User: The target is 8-oxo-dGTP diphosphatase: MKRVHIVAGIIFNPEKKQIYITKRPDHAHKGGFWEFPGGKVEKNESAVDAIERELFEEIGIHDLRSEVFQHFDFDYSDKALSFDFFVVHSFIGTPFCKEGQQGRWVNVENLADYSFPEANIPVVKSVMKHFYFEK
The starting binder is a nanobody: EVQLVESGGGLVQTGGSLRLSCTASGSLSKFFALGWYRQVPGTQYELVAGILGKEMTFYEDSVKGRFTISRDNAKNTLYLQMNSLKPEDTGMYYCAGQAPLADPKSWGQGTQVTVSS

Backbone model:
Amino acid sequence: MKRVHIVAGIIFNPEKKQIYITKRPDHAHKGGFWEFPGGKVEKNESAVDAIERELFEEIGIHDLRSEVFQHFDFDYSDKALSFDFFVVHSFIGTPFCKEGQQGRWVNVENLADYSFPEANIPVVKSVMKHFYFEK
Amino acid sequence: EVQLVESGGGLVQTGGSLRLSCTASGSLSKFFALGWYRQVPGTQYELVAGILGKEMTFYEDSVKGRFTISRDNAKNTLYLQMNSLKPEDTGMYYCAGQAPLADPKSWGQGTQVTVSS
């Protein structure tokens, strides 16, 4: 079984009050859930290059200042996934969804009010714990 | 600004229980994040337990199953129920609250917990 490598961005606005999230179209697999923007790492591509490419392609931002926040594997019954979540502290451009998804800046304190796929729930909690209790 | 005042600390024997209270001078509900921190002199503060919003709770591994954080917005009070206390739980316990992420935390003055062997 091949493990699919995914990168995703936890993208803060300049004031660090809001995070940009996107919503899958209702008709897609796992449609209706919110998620952190990102995608698959391609052949011969590093995770750092992948997050730069994916965020540019999906929402039009570039020149990221980012760092890995959390890495983990997650096994569904029908696929095995590997995630690298990056915190994106700054970027150039204005996020705009380019691939049919809905995008939204949400206040960090409201993040848990949004429905995320099962694999992302621990990351949501970890982000909130880190920024409210550990900083 | 809202002030936080802790109470309920004291001397207790190993295996005992204490309930800490943190009372707000204004509305506790204005805080999205509330937490209990502890410090042994000469060490860093550590989160003991936290609560975000209504019911999202977090616990330090060493206190899981023994401590319970809760908030009662009607009474303007944050609680920490501490059961099965151990000498290593000894320290100064502080209540802290934060509304917007960018704002500094509001801290209480602390309440001493001493667990004797």
């Amino acid at each position: 079984m091949k493990r699919v490598h995914i990168v995703a961005g936890i993208i803060f606005n300049p004031e660090k009050k809001q995070i940009y999230i996107t919503k899958r179209p209702d008709h897609a697999h796992k449609g209706g859930f919110w998620e952190f923007p990102g995608g698959k790492v391609e052949k011969n591509e590093s995770a750092v290059d992948a997050i730069e490419r994916e965020l540019f392609e999906e929402i039009g931002i570039h020149d990221l200042r980012s760092e890995v926040f959390q890495h983990f594997d997650f096994d569904y019954s029908d696929k095995a996934l590997s995630f690298d979540f990056f915190v994106v502290h700054s970027f150039i451009g204005t996020p705009f969804c380019k691939e049919g998804q809905q995008g939204r800046w949400v206040n960090v304190e409201n993040l848990a009010d949004y429905s995320f796929p099962e694999a992302n729930i621990p990351v949501v909690k970890s982000v909130m714990k880190h920024f409210y209790f550990e900083k | 600004e809202v002030q936080l005042v802790e109470s309920g600390g004291g001397l207790v024997q190993t295996g005992g229980s204490l309930r800490l209270s943190c009372t707000a001078s204004g509305s506790l509900s204005k805080f999205f994040a509330l937490g209990w921190y502890r410090q042994v002199p000469g060490t860093q503060y550590e989160l003991v337990a936290g609560i975000l919003g209504k019911e999202m709770t977090f616990y330090e591994d060493s206190v899981k199953g023994r401590f319970t954080i809760s908030r009662d917005n009607a009474k303007n009070t944050l609680y920490l129920q501490m059961n099965s206390l151990k000498p290593e739980d000894t320290g100064m316990y502080y209540c802290a609250g934060q509304a917007p992420l960018a704002d500094p935390k509001s801290w209480g003055q602390g309440t001493q917990v001493t667990v004797s062997s």
How does it sit?

Model: All structures and binding effects here are computed, not measured. With each chain numbered sequentially, the nanobody covers a helical patch around the target's Met128, Tyr132 and Phe133. Phe32 and Ala33 of CDR1, Leu52, Met56 and Phe58 of CDR2, Leu101 of CDR3 and framework Leu47 supply the packing. The binder's Tyr37 and Lys105 hydrogen-bond to the target backbone at Phe133 and Tyr132, respectively.

User: What happens if the binder changes leucine 52 to valine and lysine 105 to asparagine?

Model: The mutant is predicted to bind far more weakly. In the baseline, Leu52 lies against the target's Met128, Tyr132 and Phe133, and Lys105 reaches its backbone. Both replacements are shorter, but with no reliable pose, neither can be singled out.

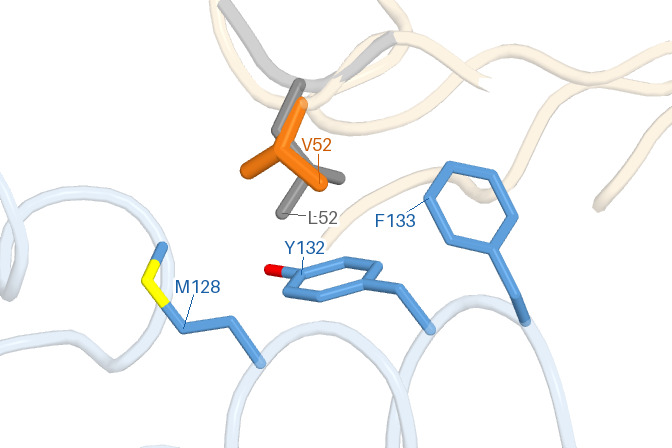
Leucine 52 to valine, overlaid on the earlier pose, with the old side chain gray, the new one orange and target Met128, Tyr132 and Phe133 blue. In every panel, a dashed line is a polar contact in that particular model; the discussion ignores those that don't recur across predictions.

User: And glycine 35 to tyrosine with alanine 102 to tryptophan?

Model: That is a large predicted loss. Gly35 in CDR1 grazes the target's Phe133, and Ala102 in CDR3 grazes its Lys17. Big rings may not fit there, though the mutant has no dependable pose to confirm crowding.

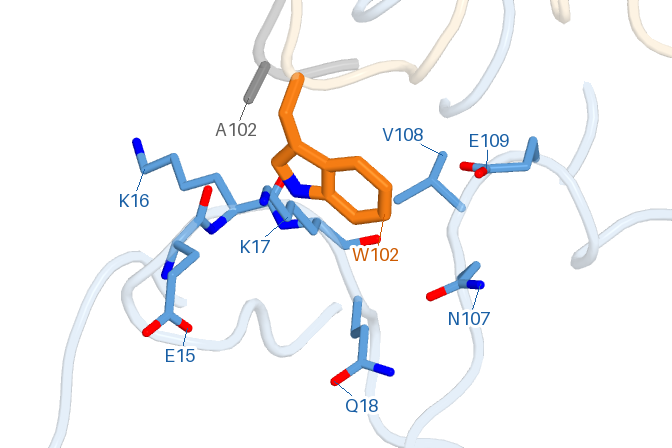
Alanine 102 to tryptophan, overlaid on the earlier pose near target Lys17, Asn107 and Glu109.

User: What about phenylalanine 58 to leucine?

Model: It is predicted to weaken binding. Phe58 spans the target's Lys125, Lys129 and Phe133, whereas leucine no longer reaches Lys125. A broad ring probably covers the lysines' hydrocarbon stems better, and new CDR3 contacts with target Tyr132 do not compensate.

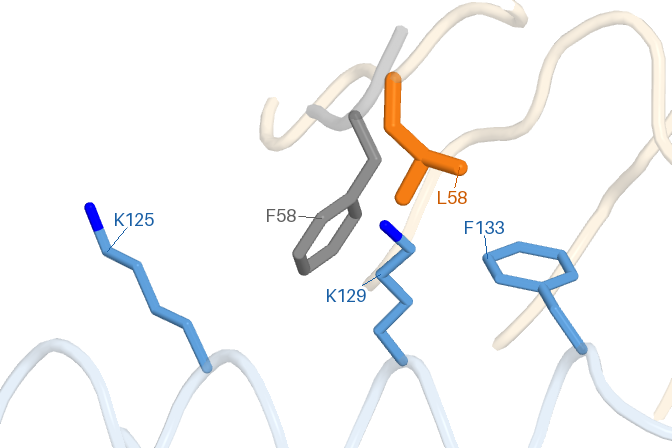
Phenylalanine 58 to leucine, with target Lys125, Lys129 and Phe133.

User: How about glutamine 98 to arginine plus aspartate 103 to serine, both in CDR3?

Model: This pair is a predicted gain and becomes the baseline. Gln98 only brushes the target's Tyr132, while Arg98 packs against it and hydrogen-bonds to the backbone of Phe131 and Tyr132. Arginine's long donor side chain plausibly suits the exposed carbonyls at a helix end. The binder's Pro100 also gains a backbone bond to Tyr132, and Lys105 moves its bond to Phe133. Position 103 makes no lasting contact either way, but its contribution cannot be separated.

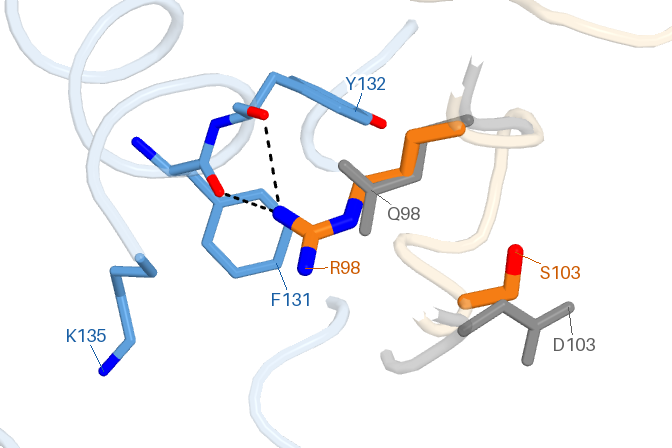
Glutamine 98 to arginine and aspartate 103 to serine, with target Phe131, Tyr132 and Lys135.

User: What do alanine 33 to lysine and leucine 34 to serine do?

Model: They make for a much weaker expected binder, with no trustworthy pose. Ala33 nestles against the target's Tyr132 and Phe133, where a long, charged chain may fit poorly. Leu34 hardly meets Phe133 and probably supports the nanobody's core, so either change could be responsible.

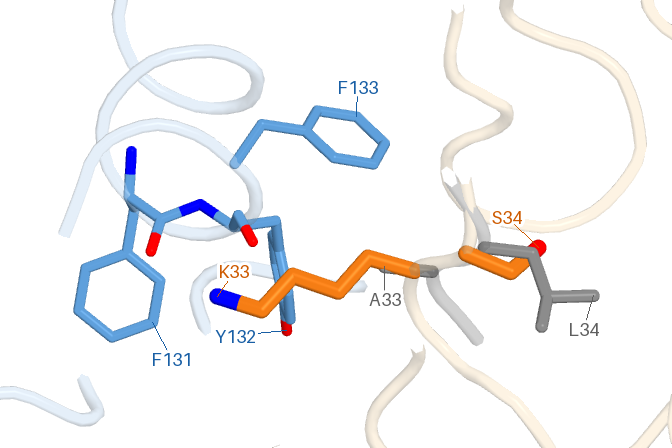
Alanine 33 to lysine and leucine 34 to serine, overlaid on the earlier pose beside target Phe131, Tyr132 and Phe133.

User: And leucine 101 to glycine?

Model: It is predicted to strengthen binding and is carried forward. In the baseline, Leu101 only skims the target's Lys17, Asn107 and Glu109. Gly101 instead bonds to target Tyr132 through its backbone, while the binder's Pro100 loses that bond and Ala102 leaves target Phe131. Glycine's flexibility may let CDR3 settle more comfortably.

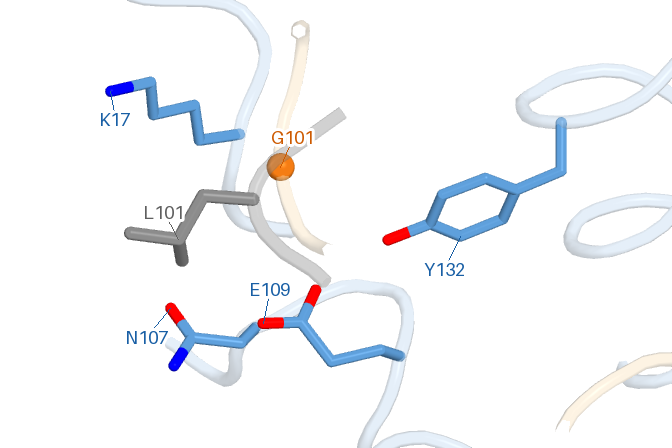
Leucine 101 to glycine, with target Lys17, Asn107, Glu109 and Tyr132.

User: What about phenylalanine 32 to asparagine with glycine 50 to phenylalanine?

Model: The mutant underperforms badly in silico. Phe32 rests on the target's Glu109, Met128 and Tyr132; asparagine hydrogen-bonds to the Glu109 backbone and Tyr132 but gives up Met128. In CDR2, Phe50 presses on target Lys129 and Phe133, which glycine scarcely reaches, and the binder's Tyr37 loses its backbone bond. Lost hydrophobic cover, added bulk or both may outweigh the new contacts.

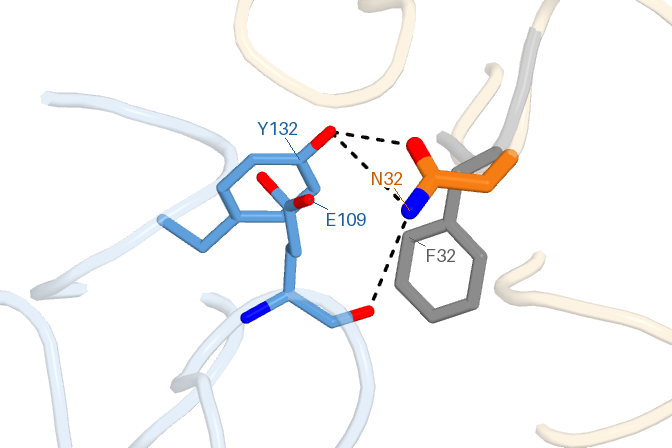
Phenylalanine 32 to asparagine, with the old binder overlaid on the new pose beside target Glu109 and Tyr132.

User: What does leucine 52 to alanine do?

Model: Predicted binding is about the same, so the baseline stays. Alanine gives up leucine's packing and just grazes the target's Ala112 and Met128. The pose shifts, and new contacts, including a backbone bond from binder Ala33 to target Tyr132, may compensate. Lost bulk at 52 alone therefore seems an unlikely explanation for the earlier valine and asparagine result.

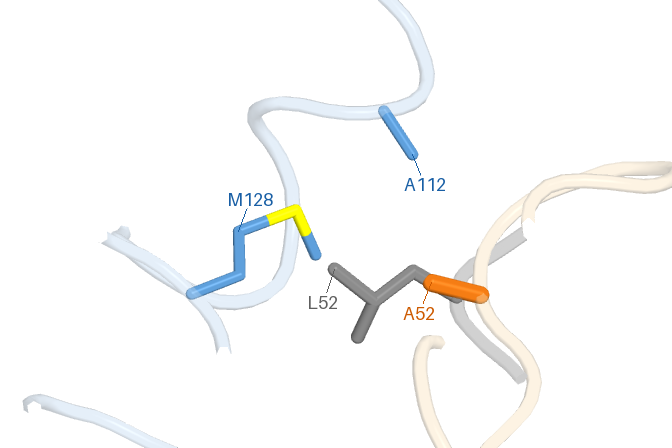
Leucine 52 to alanine, with the old binder overlaid on the new pose near target Ala112 and Met128.

User: And leucine 28 to isoleucine together with leucine 52 to alanine?

Model: Again there is no clear predicted change. Position 28 in CDR1 holds no contact with either side chain, and Ala52 only skims the target. In the shifted pose, binder Phe32 trades target Met128 and Tyr132 for Asn110, Ala112 and Asp113, perhaps offsetting Arg98's lost bond to target Phe131.

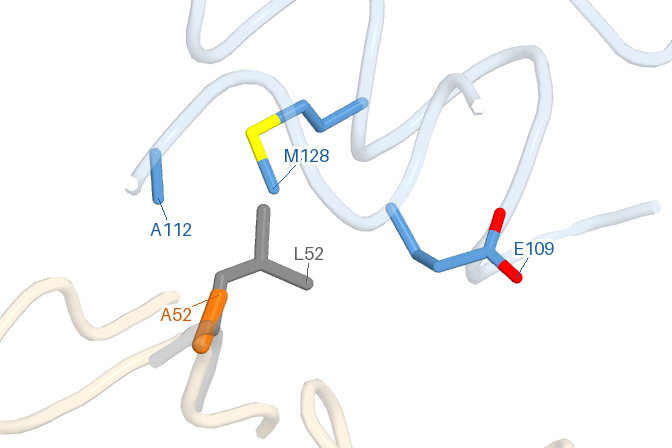
Leucine 52 to alanine, with the old binder overlaid on the new pose near target Glu109, Ala112 and Met128.

User: What about leucine 28 to isoleucine alone?

Model: It is neutral in silico and is not kept. The two side chains are similarly hydrophobic, and neither engages the target.

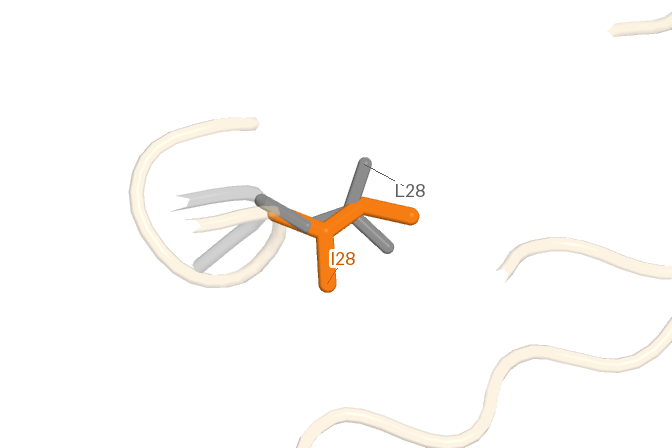
Leucine 28 to isoleucine, with no target residue close enough to show.

User: And glutamate 55 to aspartate?

Model: Predicted binding hardly moves, and the baseline stands. This CDR2 position keeps its charge and has no persistent target contact. The binder's Lys105 loses its bond to target Phe133, apparently at little cost.

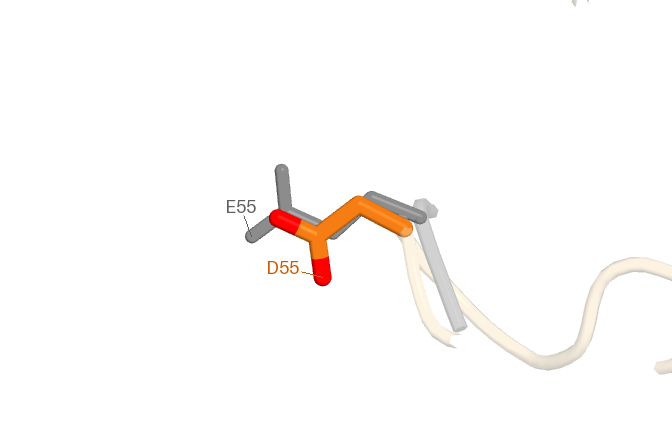
Glutamate 55 to aspartate, with no target residue within view.

User: How do lysine 30 to arginine and proline 104 to aspartate fare?

Model: They are predicted to weaken binding sharply. Neither position holds onto the target before or after, so direct contacts do not explain it. Elsewhere, the binder's Met56, Pro100 and Gly101 lose their contacts with target Met128, Glu109 and Tyr132, respectively. Removing proline might loosen CDR3, but the CDR1 change could also contribute.

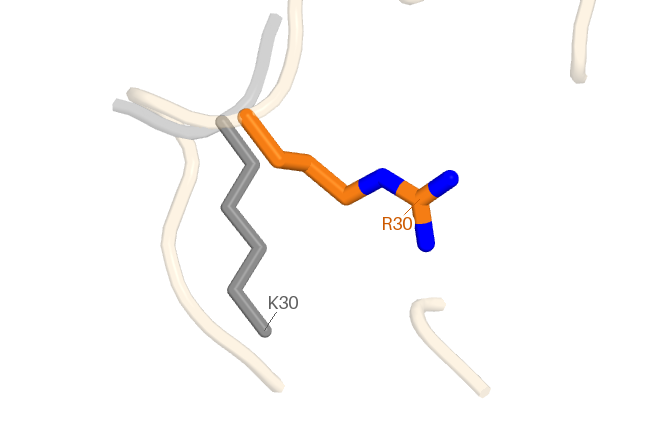
Lysine 30 to arginine, with the old binder overlaid on the new pose and no target residue nearby.

User: What about phenylalanine 32 to alanine with glycine 50 to proline?

Model: This mutant is expected to be a far weaker binder. Ala32 keeps the target's Glu109 and Tyr132 but loses Met128. Pro50 leans on target Phe133, and the binder's Tyr37 again loses its backbone bond. Both mutants at these positions remove the ring and fill glycine's space, so the causes remain entangled.

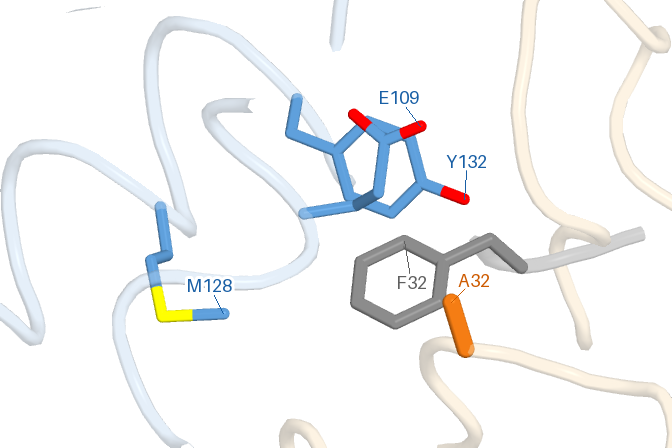
Phenylalanine 32 to alanine, with target Glu109, Met128 and Tyr132.

User: And arginine 98 to tyrosine?

Model: The predicted loss is large. Tyrosine still packs against the target's Tyr132 but lacks arginine's bond to the Phe131 backbone. The pose moves, and the binder's Gly101 and Lys105 lose their bonds to the target too. This suggests that arginine's reach and hydrogen bonding anchor CDR3 in a way packing alone cannot.

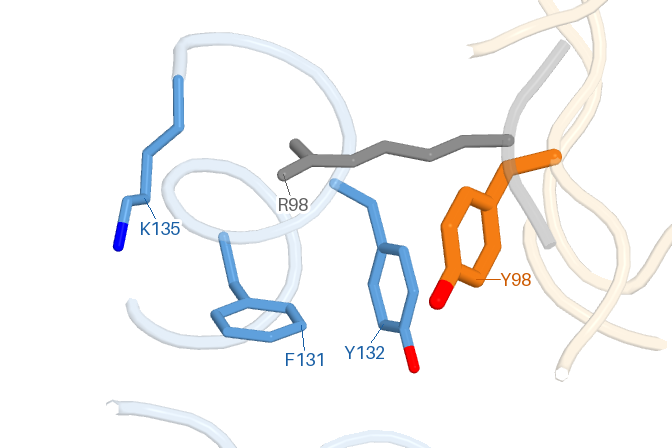
Arginine 98 to tyrosine, with target Phe131, Tyr132 and Lys135.

User: What about leucine 34 to glutamine with proline 100 to threonine?

Model: It is predicted to bind much more weakly. Position 34 still only grazes the target's Phe133. Pro100 sits against target Glu109, while threonine merely brushes Tyr132, and the binder's Gly101 loses its backbone bond. A polar residue in the core, a looser CDR3 or both could be the cause.

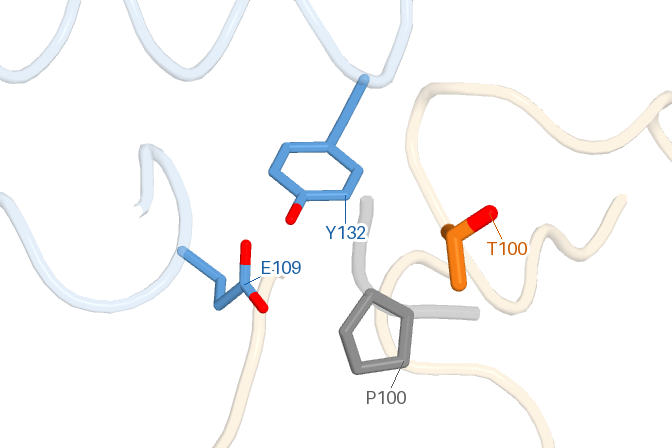
Proline 100 to threonine, with target Glu109 and Tyr132.

User: Which design comes out best, and what does this target want?

Model: The best carries glutamine 98 to arginine, aspartate 103 to serine and leucine 101 to glycine. It is predicted to bind far more tightly than the start, though its modelled interface is only moderately confident.
Its sequence is: EVQLVESGGGLVQTGGSLRLSCTASGSLSKFFALGWYRQVPGTQYELVAGILGKEMTFYEDSVKGRFTISRDNAKNTLYLQMNSLKPEDTGMYYCAGRAPGASPKSWGQGTQVTVSS

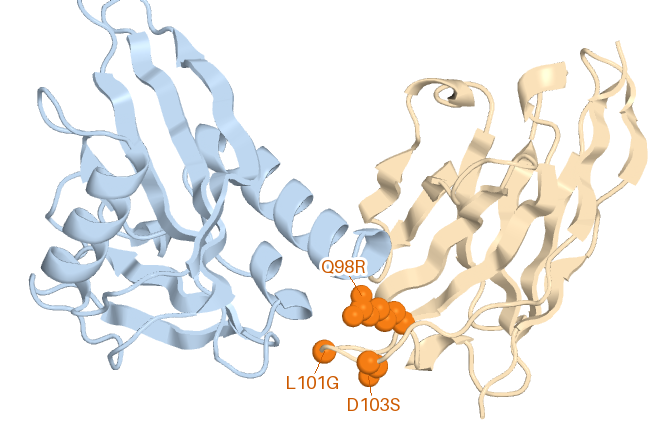
The final complex, with the target pale blue, the binder pale orange and the changed side chains as orange spheres.

The predictions favor hydrophobic cover over the target's Met128, Tyr132 and Phe133, together with hydrogen bonds to its backbone from Phe131 to Lys135. On the binder, the clearest preferences are arginine over tyrosine at 98, glycine over leucine at 101 and phenylalanine over leucine at 58. Tyr37 and Lys105 add backbone bonds, while 28, 52 and 55 tolerate the single changes tried.

Evidence from paired changes is less certain, but it favors keeping the binder's aromatic Phe32, small Ala33, Gly35, Gly50 and Ala102, hydrophobic Leu34, and rigid Pro100 and Pro104. The predictions argue against crowding those small positions, making the hydrophobic ones polar or replacing the CDR3 prolines.